# Mutational analysis of a nanobody against an ABM domain-containing protein

The target was an ABM domain-containing protein with the sequence: MTEAVEITTFQLAHGLTMKDFIKANKDINIWLKSQKGFVSRRICERDDGSILDMLIWKSAEDGRRAASGIVTEMAGSPVHAAINQSTVDWTISAVHHTMDG

The starting nanobody, numbered sequentially along its chain, was: EVQLVESGGGVVQPGRSLRLSCAASGFTFRNAVMHWVRQAPGKGLEWIGNIYFFGFTKYNPSLKSLVTISRDDSTNTLYLQMNSLRAEDTAIYYCAKSSDWFVDPDDFSGLDYWGKGTLVTVSS

Backbone model:
């Protein structure tokens, strides 16, 4: 199976900070550790204040299955209220090259 | 400006199948959660289902066996496939775009942009 990178970019909901967003992800991070194929997550704040949330999955199928779980199993998470949902851009892409440091 | 234009409606015999289309413009379609809703004559709105940008679909349990929602992000088009049509499926069918990912099937206030609808009449 080819690893995949899931990238989600968005603006935070009005008045929220990166610290608020990290706190809102407490349950999501626990849930992610139990998801088949989860490898790692990096949450970044870009220069314009928007969020880039990057996940590595063992396969794109694993990432898509987890994405469906976000709106089903984790529908009650505080993470959803922290995201300005109309600004979300979501992609998942197969990894064609890896170089480890 | 967000625009949603439904097509493919018309008169169809009971037991037949029909595919409706919704052409979308004025927003980034591939990032949107899209919905189908219908309204039978003299009745209230009935949520049919939605499709998320990652491909996951949810359906009204009472319609789940009769309908399939799909999307083509390369043509900005939403589809509704309906099978084994019955007279009670006569309705105006609307496509809609939500602001929120979680729309209450009994409360349509989360559907911010609607098409004008396309009429489907199931008649022998």
């Amino acid at each position: 199976m080819t690893e995949a990178v899931e990238i989600t970019t968005f603006q935070l909901a009005h008045g929220l900070t990166m610290k608020d967003f990290i706190k809102a992800n407490k349950d999501i991070n626990i849930w992610l550790k139990s998801q088949k194929g989860f490898v790692s997550r990096r949450i970044c704040e870009r220069d314009d204040g928007s969020i880039l949330d990057m996940l590595i999955w063992k396969s794109a199928e694993d990432g898509r299955r987890a994405a469906s779980g976000i709106v089903t199993e984790m529908a009650g998470s505080p993470v959803h209220a922290a995201i300005n949902q109309s600004t979300v851009d979501w992609t998942i892409s197969a990894v064609h090259h890896t170089m480890d440091g | 400006e967000v625009q949603l234009v439904e097509s493919g409606g018309g008169v169809v015999q009971p037991g037949r199948s029909l595919r409706l289309s919704c052409a979308a413009s004025g927003f980034t379609f591939r990032n949107a959660v899209m919905h189908w809703v219908r309204q039978a004559p003299g009745k209230g709105l009935e949520w049919i289902g939605n499709i998320y940008f990652f491909g996951f679909t949810k359906y009204n349990p009472s319609l789940k066996s009769l309908v399939t929602i799909s999307r083509d992000d390369s043509t900005n088009t939403l589809y509704l496939q309906m099978n084994s049509l019955r007279a009670e499926d006569t309705a105006i069918y609307y496509c809609a775009k939500s602001s929120d990912w979680f729309v209450d099937p009994d409360d349509f206030s989360g559907l911010d942009y609607w098409g004008k609808g396309t009429l489907v009449t199931v008649s022998s």

All structures and outcomes below came from computational prediction of the interface, not from measurement.

## 1. F102S

With F102S in place, the binder was predicted to outperform the starting design. In CDR3, Phe102 had rested against target Val71, Ala75 and His80, whereas serine reached only His80. Two hydrogen bonds appeared nearby, from binder Asp100 to target Gln85 and from binder Trp101 to target His80. The smaller residue may have let the loop settle into these polar contacts. This mutant became the baseline.

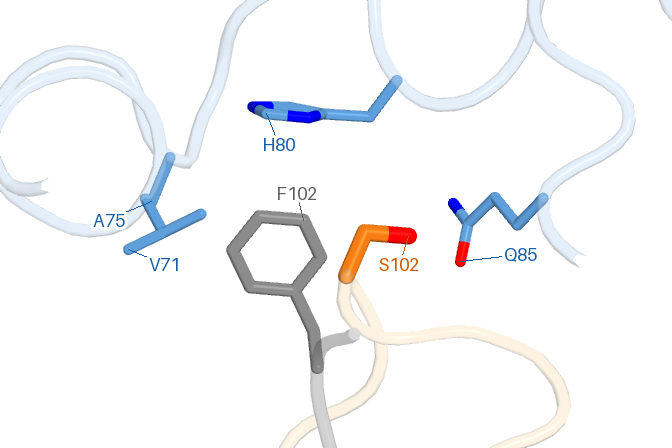
F102S beside target Val71, Ala75, His80 and Gln85, with the old side chain in gray, the new in orange and target residues in blue. Here and below, any dashes link polar atoms that lie close in one sampled model; the text counts only contacts that most of the models share.

## 2. F53P and T57A

Relative to the baseline, F53P with T57A made the nanobody a far poorer predicted binder. In CDR2, Phe53 had lain against target Val88 and Trp90, while Thr57 had made no consistent contact. The mutant could not be placed reliably on the target. Loss of the aromatic ring was a plausible cause, although the two mutations were not separated here.

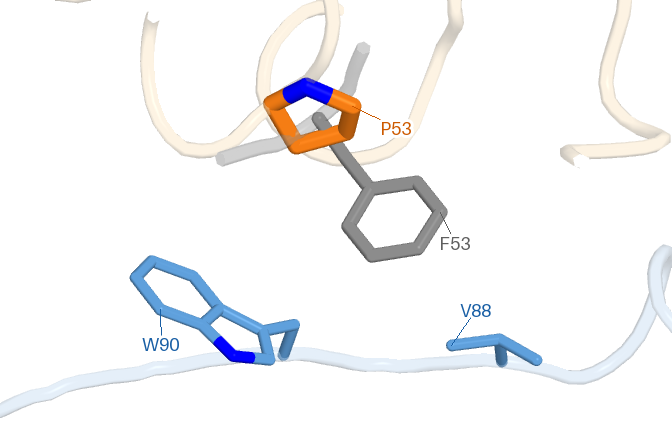
F53P beside target Val88 and Trp90.

## 3. D100N

Under D100N, the modelled interface became neither stronger nor weaker. Binder Asp100 had formed a hydrogen bond with target Gln85. Its neutral counterpart, asparagine, only grazed that residue, but binder Ser102 gained a hydrogen bond to it. One bond apparently compensated for the other, and the baseline was retained.

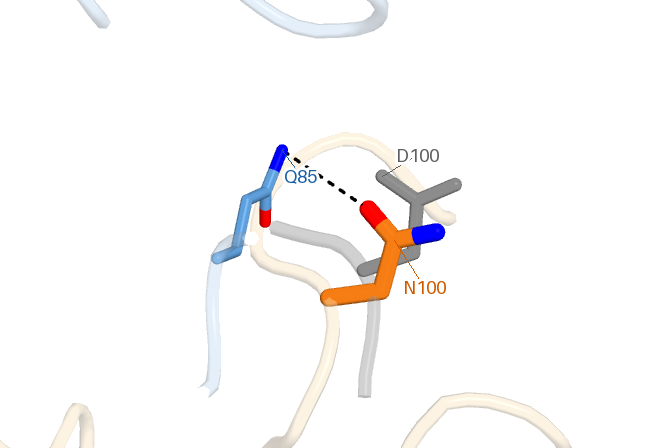
D100N beside target Gln85.

## 4. N31I and S102G

With N31I and S102G in place, the binder was predicted to fall far short of the baseline. Asn31 in CDR1 had contacted target Val88 and Asp89 and hydrogen-bonded to the Val88 backbone, while binder Ser102 had touched target His80. Isoleucine cannot form a side-chain hydrogen bond, and glycine may have loosened CDR3, but no dependable complex emerged to distinguish these explanations.

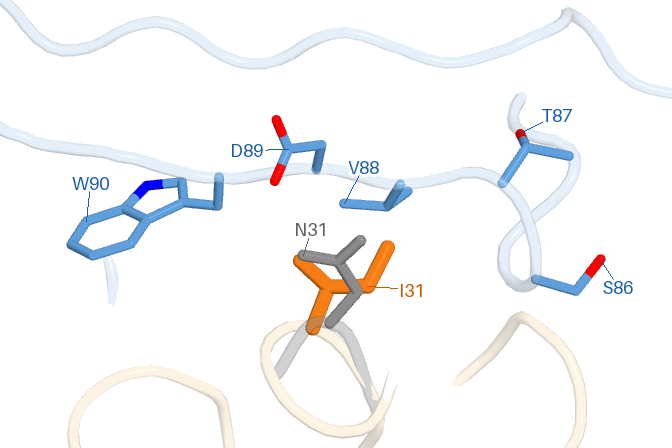
N31I, superimposed on the baseline pose, beside target residues Ser86 to Trp90.

## 5. F56L

Relative to the baseline, F56L gave a poorer predicted binder. Phe56 in CDR2 had spanned Ser68, Val71 and Thr72 on a target helix, whereas leucine reached only Ser68. The smaller side chain presumably covered less of the helix, with nothing in this mutant to offset the loss.

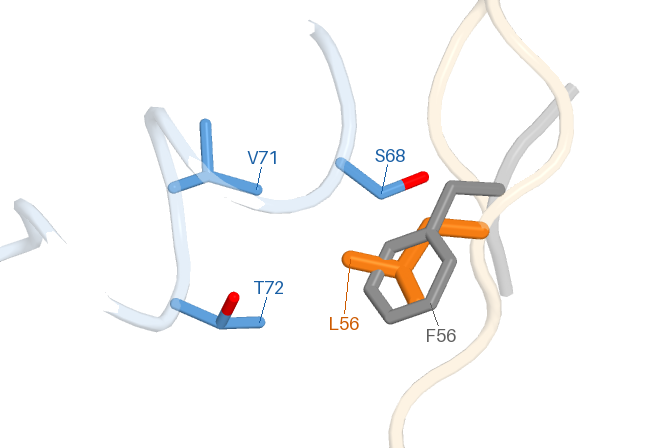
F56L beside target Ser68, Val71 and Thr72.

## 6. N31Y

Under N31Y, the predicted interface became much weaker, and no reliable binding mode was found. This single mutation removed the small binder amide that had bonded to the backbone of target Val88 and lain against Asp89. A bulky phenol ring probably could not reproduce that close polar fit.

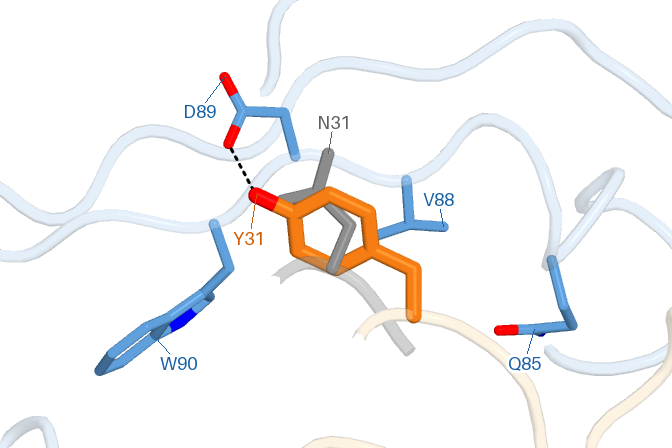
N31Y beside target Gln85, Val88, Asp89 and Trp90.

## 7. F53P and D100S

Carrying F53P and D100S, the binder was predicted to underperform the baseline. Binder Pro53 scarcely reached target Trp90, and binder Ser100 touched target Gln85 without the former hydrogen bond. Binder Trp101 gained contact with target Trp90 but lost its bond to His80 and its packing against Gln85. Among hydrogen bonds to the target backbone, binder Asn31 gained one to Trp90 and binder Lys58 lost one to Val71. The interface appeared to rearrange without fully recovering what it had lost.

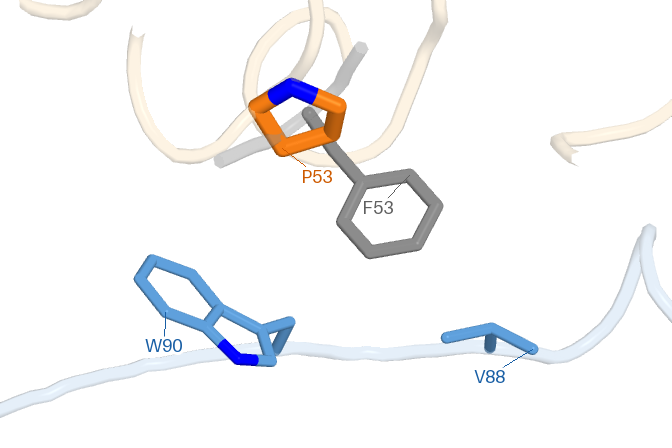
F53P beside target Val88 and Trp90.

## 8. N31T, S99G and W101Y

Relative to the baseline, N31T, S99G and W101Y together produced a much poorer predicted binder. Binder Asn31 had bonded to the target backbone, binder Ser99 had brushed target Gln85, and binder Trp101 had engaged target His80, Gln85 and Val88. With CDR1 and CDR3 both altered and no trustworthy placement on the target, the loss could not be assigned to any one mutation.

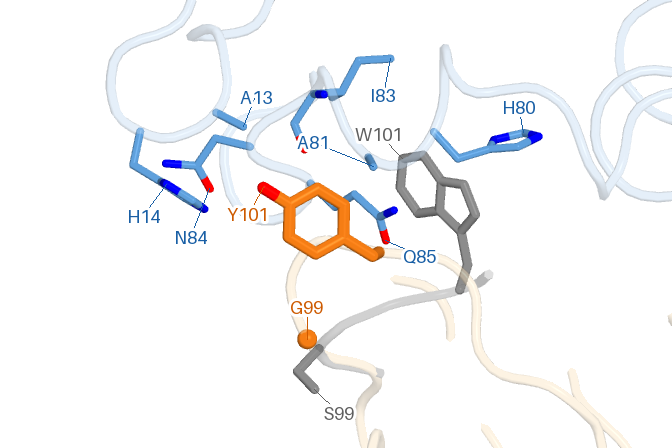
W101Y and S99G, superimposed on the baseline pose, near target His80, Ile83, Asn84 and Gln85.

## 9. D100N and W101Y

Under D100N and W101Y, the modelled interface became stronger. Like tryptophan, binder Tyr101 hydrogen-bonded to target His80 and, through its backbone, to Gln85, but it lay against target Val71 instead of Val88. Binder Asn100 touched Gln85 without a hydrogen bond, while binder Ser102 gained bonds to it through both side chain and backbone. Binder Ser99 also met target Ser86.

Because D100N alone had been neutral, the gain probably came from the tyrosine, alone or in concert with Asn100. Both mutations entered the baseline.

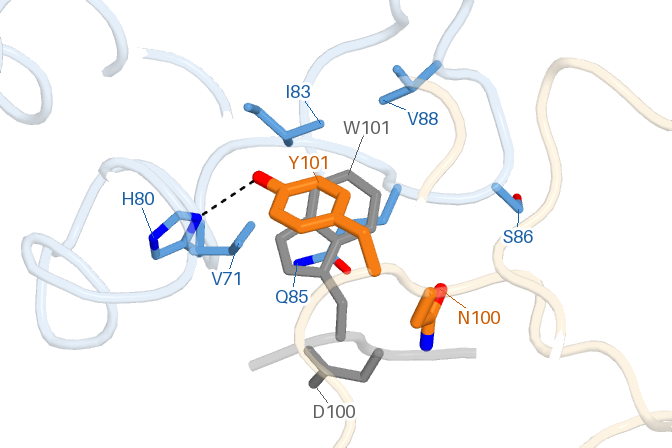
W101Y and D100N beside target Val71, His80, Gln85, Ser86 and Val88.

## 10. F56L, K58Q and S102L

With F56L, K58Q and S102L in place, the binder was predicted to surpass the baseline. Binder Leu102 gave up the serine side-chain bond to target Gln85, kept the backbone bond, and nestled against target Val71 and His80. Binder Tyr101 added contact with target Val88, while binder Ser99 left target Ser86. In CDR2, Leu56 again reached only target Ser68, and Gln58, like the lysine before it, merely skimmed the helix.

Since F56L alone had been unfavorable, nonpolar packing by Leu102 was a plausible source of the gain, although no mutant isolated it. All three mutations were carried forward.

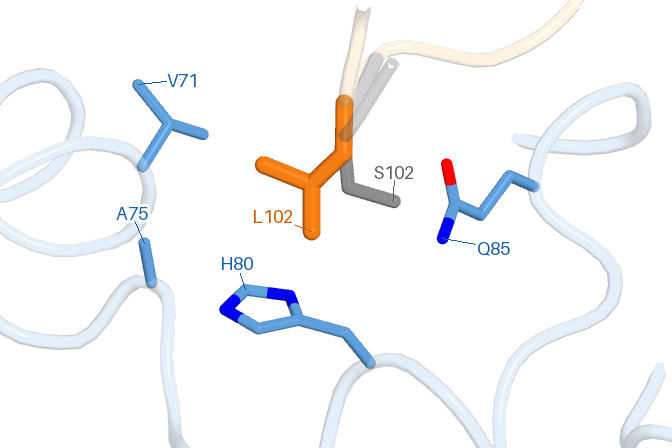
S102L beside target Val71, Ala75, His80 and Gln85.

## 11. F53W, F54L and L56T

Relative to the new baseline, F53W, F54L and L56T made a far poorer predicted binder, with no well-defined complex. Binder Phe54 had bridged target Ala67, Ser68 and Val71 on the helix and Trp90 on a strand. Binder Phe53 had also touched Trp90, and binder Leu56 had touched Ser68. Reshaping all three side chains probably spoiled the fit of this hydrophobic patch.

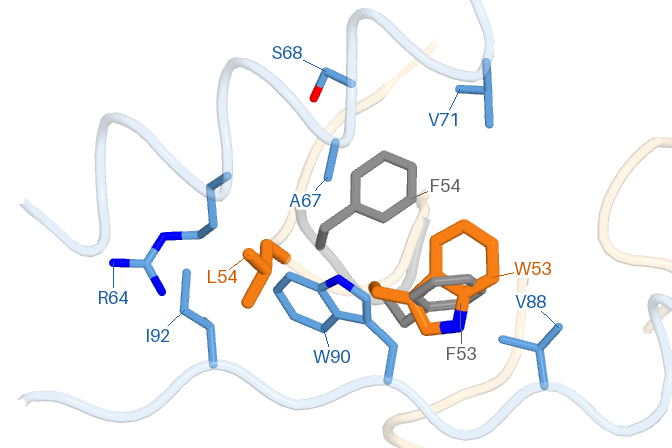
F54L and F53W, superimposed on the baseline pose, near target Ala67, Ser68, Val71 and Trp90.

## 12. F53I and F54S

Under F53I and F54S, the computed interface became far weaker, and the binder's position was uncertain. Both binder rings that had lain against target Trp90 were gone. Isoleucine lacks a flat aromatic face and serine is small and polar, so either could have left nonpolar target surface uncovered.

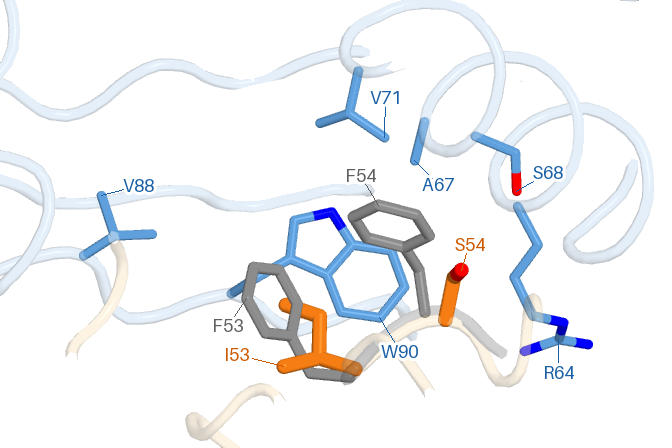
F54S and F53I, superimposed on the baseline pose, near target Ala67, Ser68, Val71 and Trp90.

## 13. R30N, F53Y and F54Y

With R30N, F53Y and F54Y in place, the binder was predicted to underperform the baseline by a wide margin, and no credible complex was obtained. Arg30 in CDR1 had formed a salt bridge with target Asp89 and a hydrogen bond to the Trp90 backbone. Asparagine lacks that charge and reach, and the tyrosines may have brought hydroxyl groups into a nonpolar site. These possible costs were not separated.

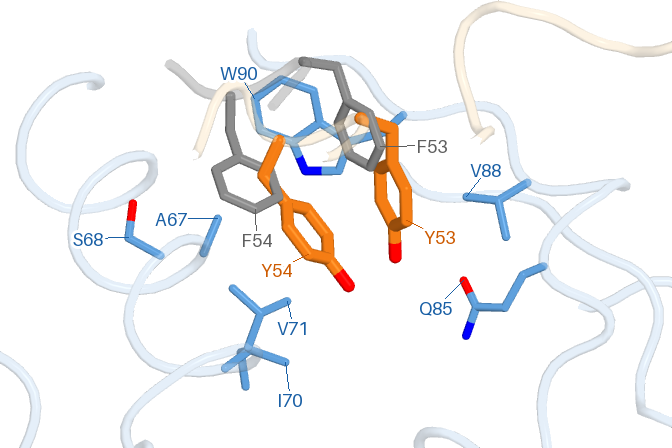
F54Y and F53Y near target Ala67, Ser68, Val71, Val88 and Trp90.

## 14. Y101W

Relative to the baseline, the reversion Y101W made a much poorer predicted binder. Binder Trp101 kept contact with target Val71, Gln85 and Val88 but lost both the packing and the hydrogen bond with His80. Binder Leu102 gained contact with target Ala75 and lost its backbone bond to Gln85. Tryptophan had bonded to His80 when binder residue 102 was serine, so the larger ring may have fitted poorly beside a bulkier neighbor.

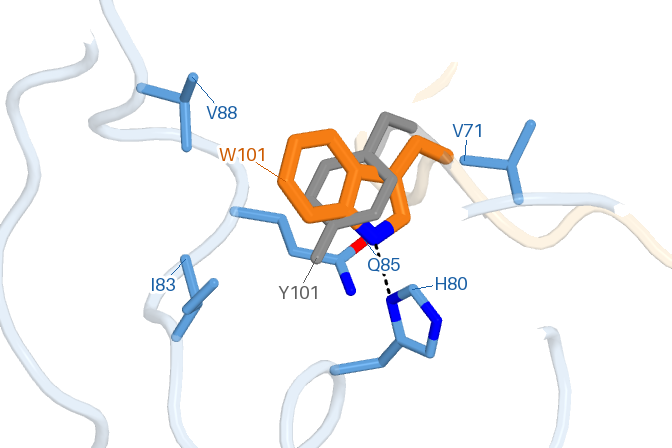
Y101W beside target Val71, His80, Gln85 and Val88.

## 15. N100D, Y101W and L102F

Under N100D, Y101W and L102F, which restored the starting CDR3, the modelled interface became much weaker. Binder Asp100 hardly reached target Gln85, and binder Trp101 again lost target His80. Binder Phe102 covered target Val71, Ala75 and His80 but made no backbone bond to Gln85. The added aromatic bulk apparently did not repay the lost hydrogen bonds.

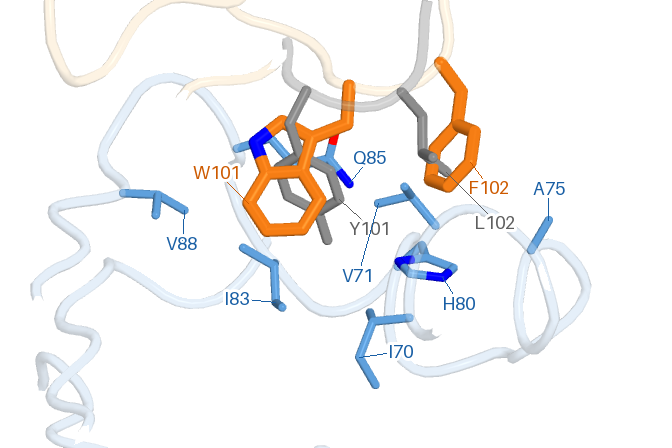
Y101W and L102F beside target Val71, Ala75, His80, Gln85 and Val88.

## 16. F53P

With F53P alone, the binder was predicted to perform far below the baseline and could not be positioned with confidence. Proline removed the binder ring that had rested on target Trp90, and it also restricts the backbone. Lost packing, distortion of CDR2 or both could explain why every mutant containing it fared poorly.

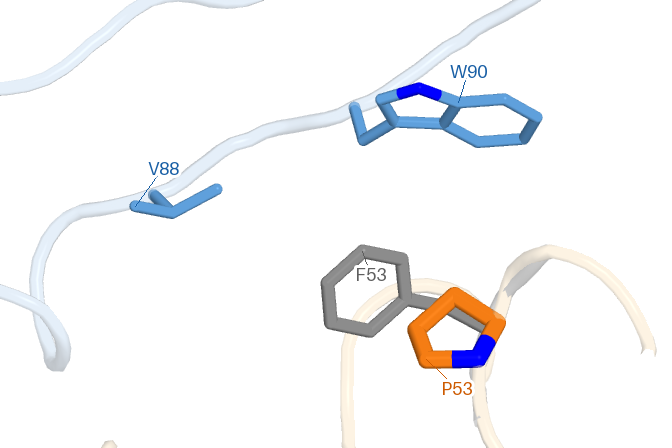
F53P, superimposed on the baseline pose, beside target Val88 and Trp90.

## 17. L56F, Y101W and L102F

Relative to the baseline, L56F, Y101W and L102F gave a far poorer predicted binder. Binder Phe56 regained target Val71 and Thr72, and binder Phe102 reached target Ala75. However, binder Trp101 touched target His80 without a hydrogen bond, and target Gln85 lost both its contact with binder Asn100 and its bond to the backbone of binder residue 102. Broader packing again seemed to matter less than the polar contacts of CDR3.

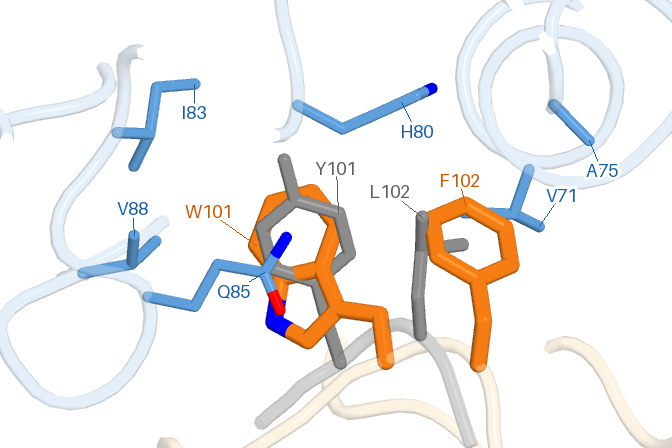
Y101W and L102F beside target Val71, Ala75, His80, Gln85 and Val88.

## 18. F54E and L102S

Under F54E and L102S, the predicted interface became far weaker, leaving no reliable model of the complex. Binder Phe54 had occupied the largely nonpolar surface between the target helix and Trp90, where a carboxylate would be costly to bury. Serine removed the binder leucine that had covered target Val71 and His80. Because earlier baselines had tolerated Ser102, F54E was the likelier cause, though it was not tested alone.

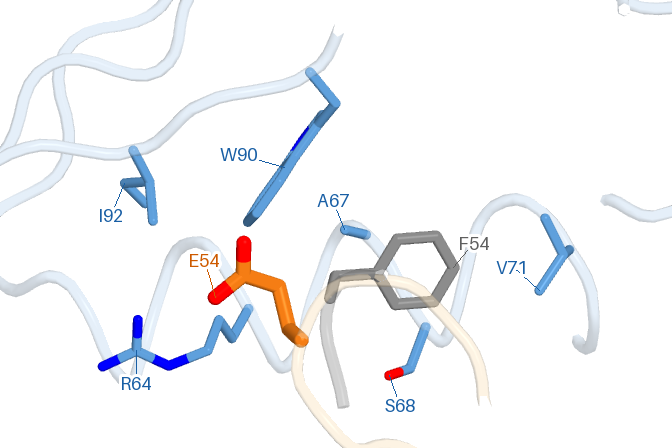
F54E, superimposed on the baseline pose, near target Arg64, Ala67, Ser68, Val71 and Trp90.

## The best design and the target's preferences

Mutant 10 was the best design overall and was predicted to bind far better than the starting nanobody, from which it differed by F56L, K58Q, D100N, W101Y and F102L. Its interface was modelled with confidence.

Its sequence was: EVQLVESGGGVVQPGRSLRLSCAASGFTFRNAVMHWVRQAPGKGLEWIGNIYFFGLTQYNPSLKSLVTISRDDSTNTLYLQMNSLRAEDTAIYYCAKSSNYLVDPDDFSGLDYWGKGTLVTVSS

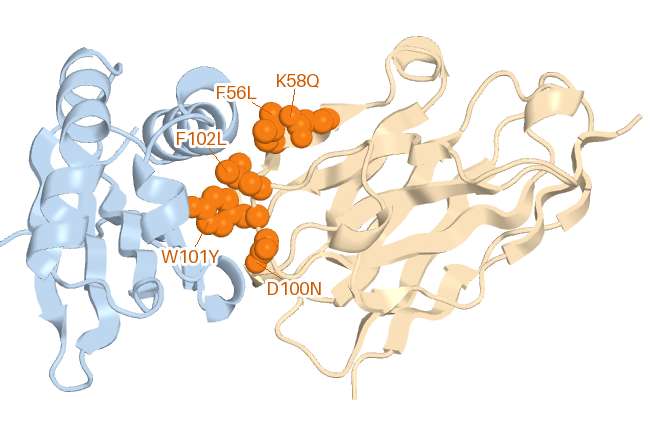
The whole final complex, with the target in pale blue, the binder in pale orange and side chains that differ from the start as orange spheres.

In CDR3, the predictions favored tyrosine at position 101, which hydrogen-bonded to target His80 while packing against Val71, Gln85 and Val88. In the best design it sat between binder Asn100 and Leu102, with the backbones of residues 101 and 102 both bonded to target Gln85. Serine or leucine appeared to suit position 102 better than phenylalanine.

In CDR2, the predictions favored keeping phenylalanine at positions 53 and 54, both against target Trp90 and the latter also against the helix, although position 54 was only changed alongside others. Position 56 preferred phenylalanine in isolation but accepted leucine in combination. In CDR1, they favored the small, polar Asn31 beside target Val88 and Asp89 and, less conclusively, the positive Arg30 paired with Asp89.

The changes to avoid, on these predictions, were proline at binder position 53, a bulky residue at 31, tryptophan at 101 beside a large residue at 102, and probably small, polar or charged residues at 54. Added packing was not favored when it came at the expense of the hydrogen bonds to target His80 and Gln85.